The target is a tetratricopeptide repeat protein from Actinomycetes. Its binding site spreads across several helices and neighbouring loops, mixing nonpolar patches with charged side chains.

Target sequence: MSTDEPTMADIAAAAQAGRDGRRAEARERLTSLWERLGPDGDPLDRVTVAHFLADLQDDAREELAWDERALAAVADLTDDRAQQEHAGLRVRGFLPSLHLNLADVHRRLGDEPAAREHLAAAEAASGDLPDGDYGDLVRSGLAHVRTALEAGSTDPLPTAP

The starting design is a 67-residue minibinder: MKKFRLEYGRSLLPNEYEEVKRFIEEQPDSPDKETAVKALEQYASARTINQYWAAAIMLNVVLERLQ

A model of the two together, with the target as the first chain:
Amino acid sequence: MSTDEPTMADIAAAAQAGRDGRRAEARERLTSLWERLGPDGDPLDRVTVAHFLADLQDDAREELAWDERALAAVADLTDDRAQQEHAGLRVRGFLPSLHLNLADVHRRLGDEPAAREHLAAAEAASGDLPDGDYGDLVRSGLAHVRTALEAGSTDPLPTAP
Amino acid sequence: MKKFRLEYGRSLLPNEYEEVKRFIEEQPDSPDKETAVKALEQYASARTINQYWAAAIMLNVVLERLQ
């Protein structure tokens, strides 16, 4: 019997190391958690770990790979599972931010067609954004990525989405 | 018993924030209380999607332990 199954508490603690400036430690711990979860692990945990790992990469191609894994993991997540975490949470609620991240990383890598596809997907799902500061951050990120794409810029945004 | 659980990606309303803050302040000193104070500060000061998500997750973890 294994009581070593990764938990959201383990994920949160690893992410906190990154917030404290210990990025390499956070990457190692989250990578270990990802591998322990495995392909059949809890989809919400997998989405969360992959999402945080993407943010911790210095290399945009590695960031892209983790963003793709996060989006793929959300396909295994059901509304029923999400609602176990919070009654108001829905699978579609993850889509704006996941697609925004993919749009931005593809833009920085020079893949304008992929960036535009993900930006459109993020905008199409934006009606699922909650009101408030979080939704404002996502909506602001969408506008910034759109402006950068229209300018042909591959430069990092002042604030990453 | 009132149970605090933050949605990922939704801001607490001002009254909800004050209720959570008051609950944390009333707790006995503990490592979980210290973590909750830090997570609430990070939640209030988040400037990126990932910072917001991480703060909310950590806060939920420690609030569950304190409740």

The binder's third helix lies against target A12, H51, F52 and F94, a loop near its N-terminus runs past target E85, H86 and Y134, and its second helix meets target R19 and D20. None of these binders has been made or tested, so every structure and binding effect is a prediction. Each mutant edits one binder residue and is compared with the parent sequence, meaning the best design up to that point.

Q: Binder Y52, in the third helix, rests against target D133 and Y134. What is the predicted net effect of Y52->P on binding?

A: A large predicted loss, and the parent sequence stays. The mutant cannot be placed on the target with confidence. Proline removes the aromatic ring and cannot donate a backbone hydrogen bond, so it probably costs both packing and helix shape.

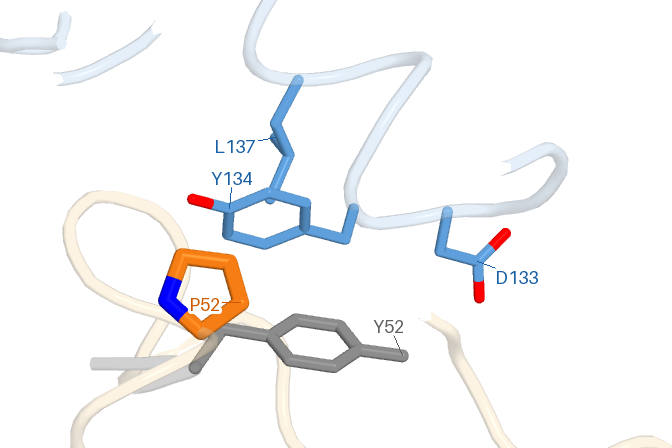
Y52->P overlaid on the parent's pose near target D133, Y134 and L137, with the old side chain gray, the new one orange and target residues blue. Throughout, dashed lines are the polar contacts of just the one model drawn; the text counts only contacts that most of the models share.

Q: Binder E7, in the loop, lies against target H86. Does E7->S leave predicted binding unchanged?

A: No, predicted binding goes up, and this mutant becomes the parent sequence. Serine still touches H86, while binder Q42 loses its hydrogen bond to target Q16. These contacts do not explain the gain, though shedding a negative charge near target E85 may help.

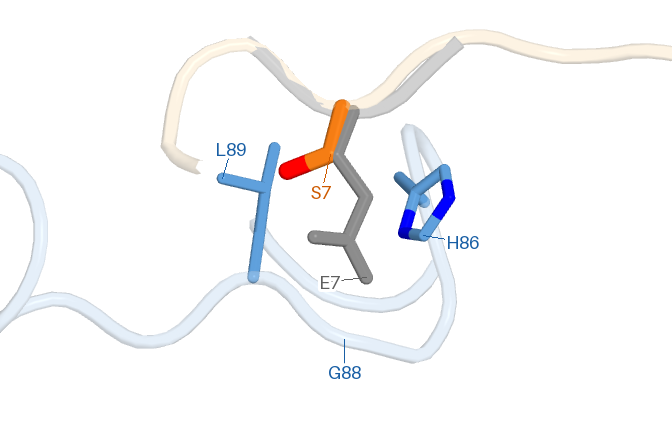
E7->S beside target H86, G88 and L89.

Q: Binder Q42, in the second helix, leans on target R19. What verdict would you give Q42->D for binding?

A: Unfavourable; predicted binding goes down, so the edit is dropped. Aspartate keeps the contact and adds a salt bridge to R19. Its poor fit in helices and the cost of stripping water from its charge may outweigh that pairing.

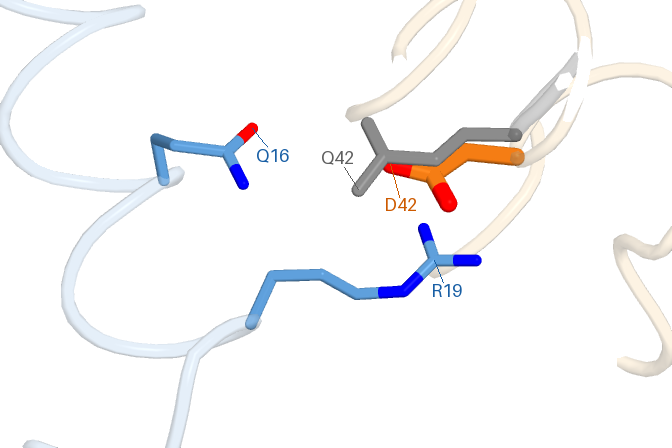
Q42->D with target Q16 and R19.

Q: Binder N50, in the third helix, meets target F52 and D55. What net effect is expected from N50->Y?

A: A net loss in predicted binding, leaving the parent sequence in place. Tyrosine keeps those neighbours, reaches target G18, R19 and L56, and hydrogen-bonds to the backbone of target A15. Binder Q42 gains a backbone hydrogen bond to R19, but binder Y8 loses its hold on target E85. Fitting the bulky ring may disturb the interface elsewhere.

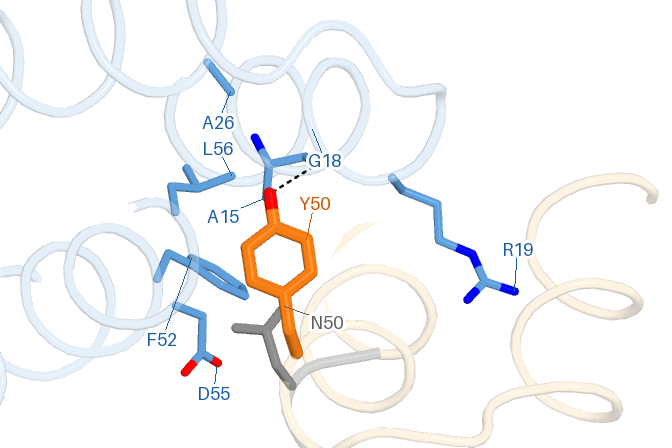
N50->Y among target A15, G18, R19, F52, D55 and L56.

Q: Binder N60, further along the third helix, only grazes target E85. Is binding predicted to stay the same with N60->Y?

A: No, predicted binding falls sharply, and the edit is discarded. No reliable bound arrangement emerges. The light original contact explains little, but there may be too little room beside E85 for a larger side chain.

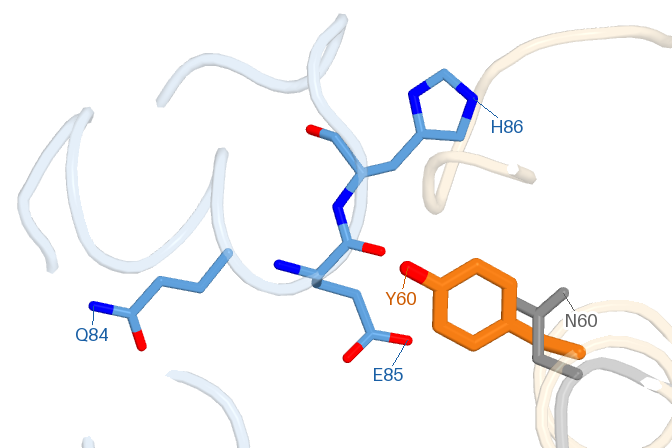
N60->Y overlaid on the parent's pose near target Q84, E85 and H86.

Q: Binder W53, in the third helix, nestles among target T48, H51, F52 and F94. How would you judge W53->E for binding?

A: Unfavourable; modelled binding goes down, and W53 stays. The binder shifts, and glutamate hydrogen-bonds to target H51, S97 and Y134 while touching F52. Binder Q42 and I49 pick up contacts, but binder R5 loses its bonds to target E85 and binder S7 leaves target H86. Polar bonds apparently cannot replace a broad ring in this largely aromatic pocket.

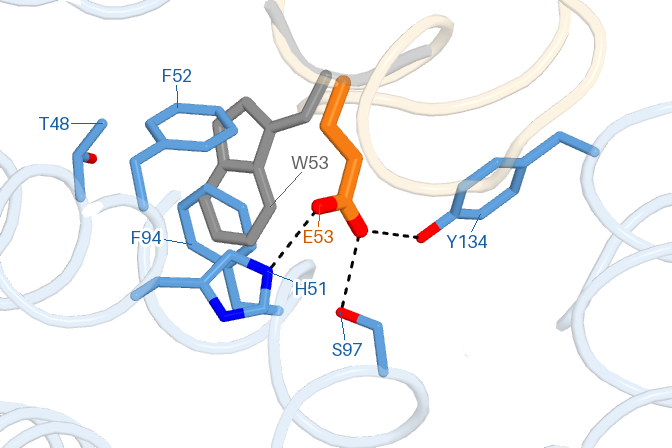
W53->E with target T48, H51, F52, F94, S97 and Y134.

Q: With binder N60 just brushing target E85, what is the net effect on predicted binding of N60->Q?

A: A predicted net loss, so the parent sequence is kept. Glutamine finds no lasting partner. Binder I49 gains target L137, but binder R5 loses its salt bridge to E85 and binder Y8 loses contact with that glutamate. As with tyrosine, a side chain longer than asparagine seems to unsettle this spot.

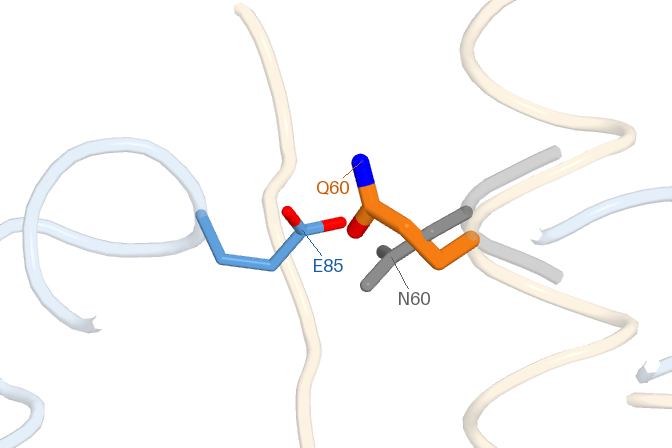
N60->Q near target E85.

Q: Binder R5, in the loop, forms a salt bridge with target E85, hydrogen-bonds to its backbone, and lies against both it and target H86. Does R5->F leave computed binding as it is?

A: No, computed binding goes down, and the edit is not kept. Phenylalanine sits against target H86 and L89 but makes neither polar bond. Binder S7 also lets go of H86, and binder Y8 of E85, suggesting that arginine holds the loop in position.

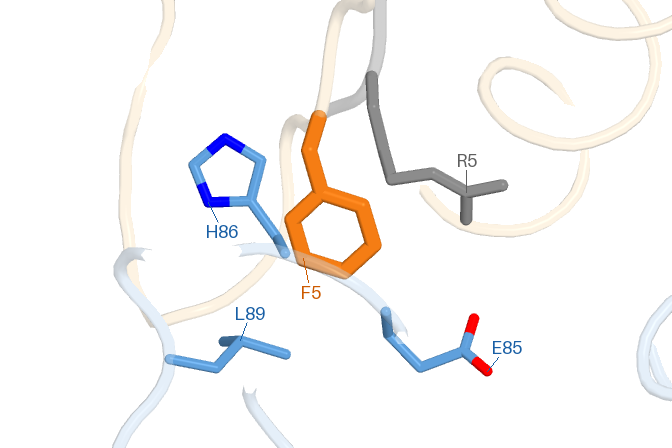
R5->F with target E85, H86 and L89.

Q: Binder W53 sits in the pocket of target T48, H51, F52 and F94. What is your verdict on W53->H?

A: Strongly unfavourable; predicted binding drops a long way, and tryptophan remains. The mutant's position on the target is uncertain. Histidine is aromatic but smaller and more polar, so together with the glutamate result this suggests a need for a large nonpolar surface.

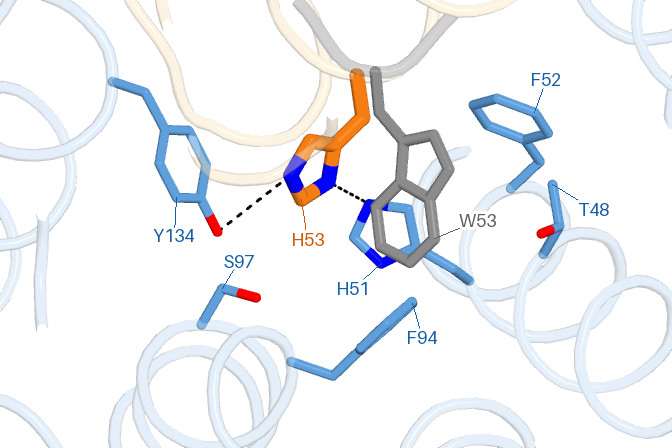
W53->H with target T48, H51, F52 and F94.

Q: Binder Y8, in the loop, hydrogen-bonds to target E85 and touches it along with target L89 and F94. What net effect on binding is predicted for Y8->L?

A: A predicted net gain, and the mutant becomes the parent sequence, now carrying E7->S/Y8->L. Leucine gives up the hydrogen bond but stays against L89 and F94. A compact, nonpolar side chain probably fits this greasy patch well enough to make the hydroxyl dispensable.

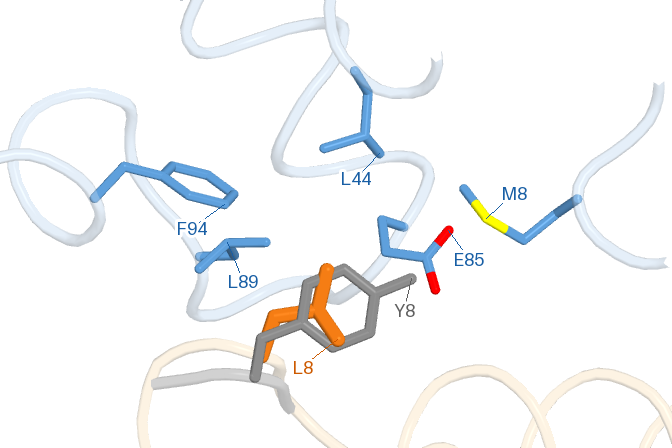
Y8->L among target M8, L44, E85, L89 and F94.

Q: Binder N50 still rests on target F52 and D55. Is predicted binding unchanged by N50->R?

A: No, predicted binding goes down, and the edit is set aside. Arginine forms salt bridges with target D55 and D67, hydrogen-bonds to the backbone of target H51, and touches target A54 and N101. Binder Q42 regains its bond to target Q16, but binder R5, R10 and I49 lose contact with target H86, P130 and P161, respectively. As with tyrosine, a much larger residue seems to gain locally at the expense of the wider fit.

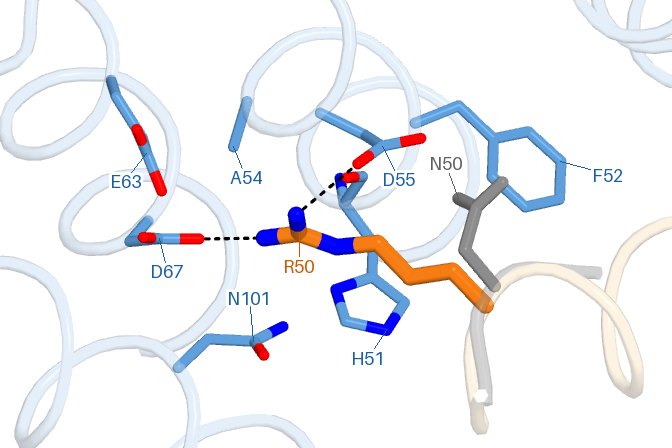
N50->R with target H51, F52, A54, D55, D67 and N101.

Q: Binder A54, in the third helix, sits against target F52. What verdict does A54->K deserve?

A: Strongly unfavourable; predicted binding falls steeply, so alanine stays. Lysine touches target R19 and F52 and forms a salt bridge with target D55, while binder I57 trades target A12 for T48. A long, charged side chain probably crowds a close-fitting spot, and it brings a positive charge next to R19.

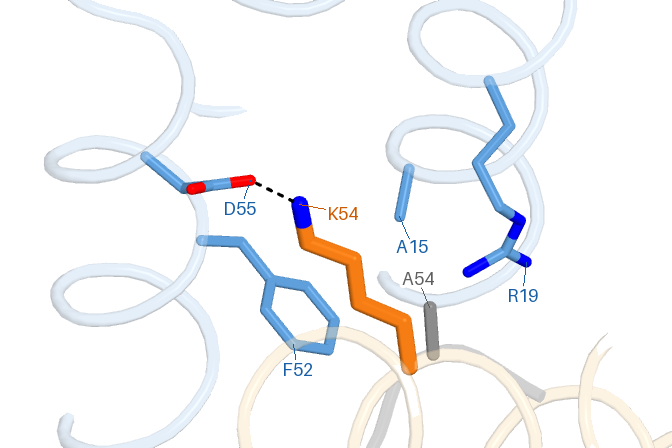
A54->K with target A15, R19, F52 and D55.

Q: Binder G9, in the loop, makes only faint contact with target L89, P130 and Y134. What is the expected net effect of G9->T?

A: A large gain in predicted binding, and the parent sequence now carries E7->S/Y8->L/G9->T. Threonine settles against target L89, G93, F94 and Y134, and binder W53 gains contact with target V47. The small branched side chain likely fills a hollow that glycine leaves empty, and it may stiffen the loop.

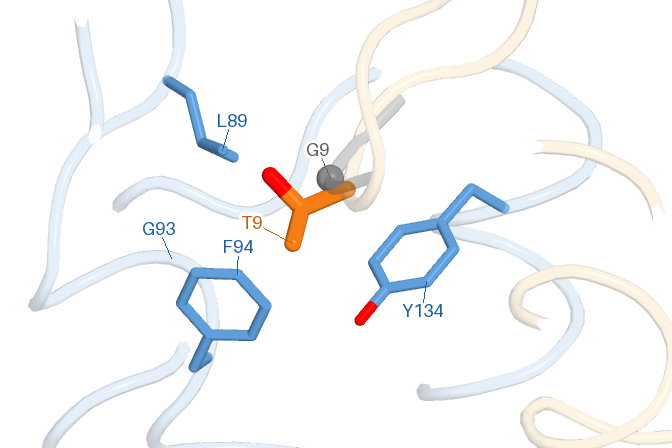
G9->T among target L89, G93, F94 and Y134.

Q: Binder Q51, in the third helix, lies against target R19. Does Q51->V leave modelled binding unchanged?

A: Yes, modelled binding is about the same, and the parent sequence is retained. Valine hardly reaches R19, but binder Q42 now hydrogen-bonds to it and binder A54 touches it. Binder I57 exchanges target I11 for T48. The neighbours may make up for the lost contact.

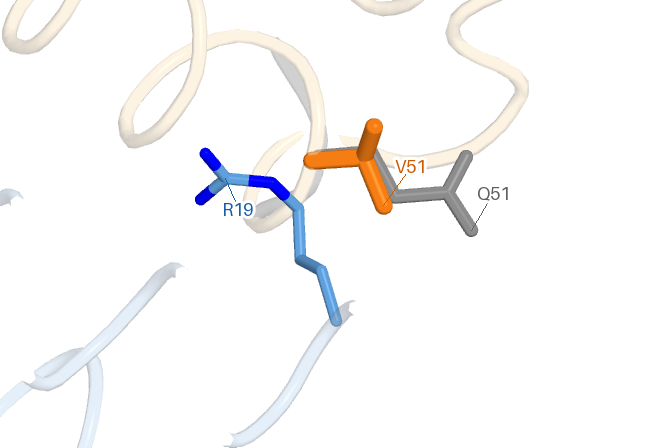
Q51->V beside target R19.

Q: Given that binder N50 contacts target F52 and D55, how would you rate N50->Q?

A: Neutral; predicted binding is essentially flat, and the edit is not carried forward. Glutamine keeps both neighbours and adds target H51. A slightly longer amide appears to fit without the disturbance seen with tyrosine or arginine.

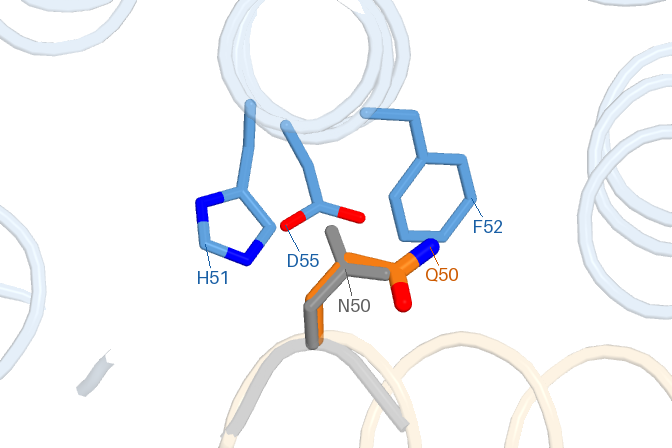
N50->Q with target H51, F52 and D55.

Q: Binder R5 retains its salt bridge and hydrogen bond to target E85 and its contact with target H86. What is the predicted net effect of R5->L?

A: A large predicted loss, so arginine stays. Leucine scarcely meets either residue. Binder L8 and N60 also lose their contacts with E85, and binder W53 leaves target V47. As with phenylalanine, a nonpolar side chain cannot pair with the glutamate, which probably loosens the surrounding interface.

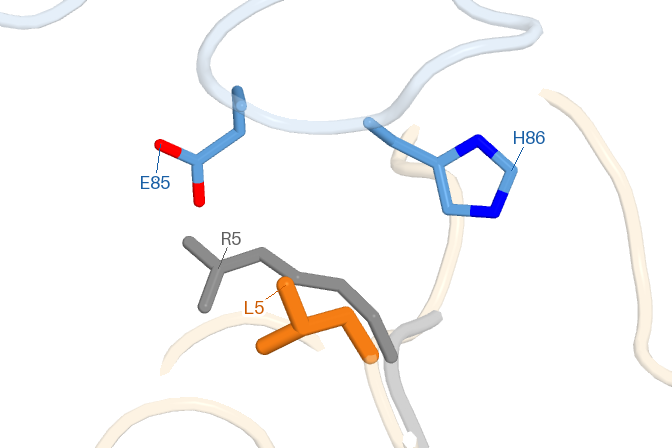
R5->L near target E85 and H86.

Q: Binder L6, in the loop, just skims target H86. Is binding expected to be unchanged with L6->R?

A: No, predicted binding drops heavily, and the parent sequence stands. Arginine likewise only skims H86, and binder R5 loses its contact there. So small a change in contacts does not account for the loss; leucine may support the binder's own loop shape.

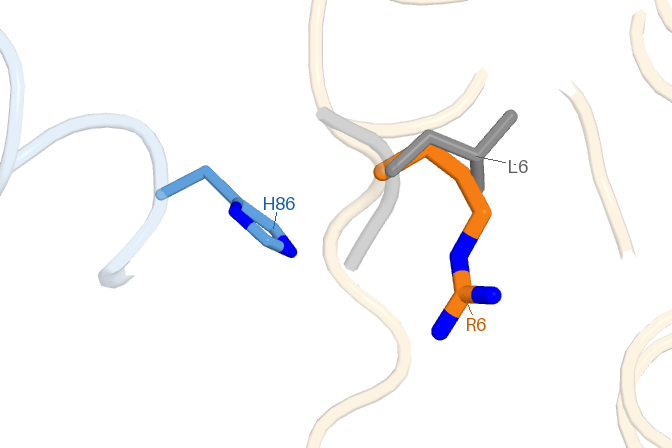
L6->R near target H86.

The best design overall carries E7->S/Y8->L/G9->T and is predicted to bind far better than the start, with a confidently modelled interface.

Final sequence: MKKFRLSLTRSLLPNEYEEVKRFIEEQPDSPDKETAVKALEQYASARTINQYWAAAIMLNVVLERLQ

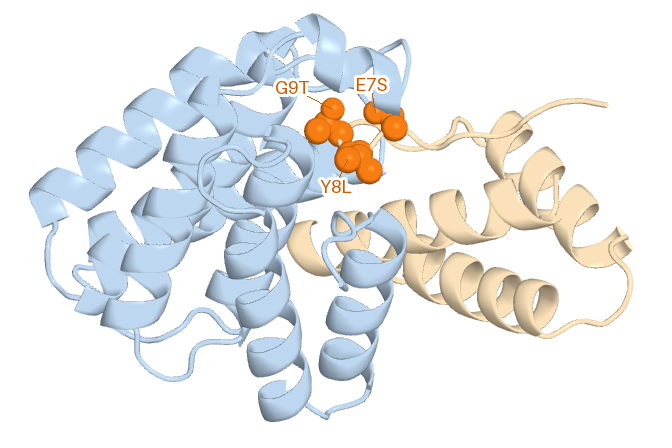
The final complex, with the target pale blue, the binder pale orange and the side chains changed by E7->S/Y8->L/G9->T as orange spheres.

The predictions favor a binder that grips this target with both a helix and a loop. On the third helix they favor tryptophan at 53 against target V47, T48, H51, F52 and F94, tyrosine at 52 against target Y134, and a small residue at 54 facing target F52. Binder I49, I57, M58 and V61 add nonpolar packing and binder K38 pairs with target D20, although no mutant probes these positions. Binder position 50 accepts asparagine or glutamine, 51 accepts glutamine or valine, and 60 does best as asparagine beside target E85.

In the loop, the predictions favor arginine at 5 to pair with target E85, leucine kept at 6, serine at 7, and compact side chains, leucine at 8 and threonine at 9, against target L89 and F94. They disfavor proline at 52, smaller polar residues at 53, nonpolar residues at 5, and added bulk at 50, 54 or 60. New salt bridges from binder positions 42, 50 and 54 all come with weaker predicted binding, so a snug fit appears to matter more here than extra charge pairs.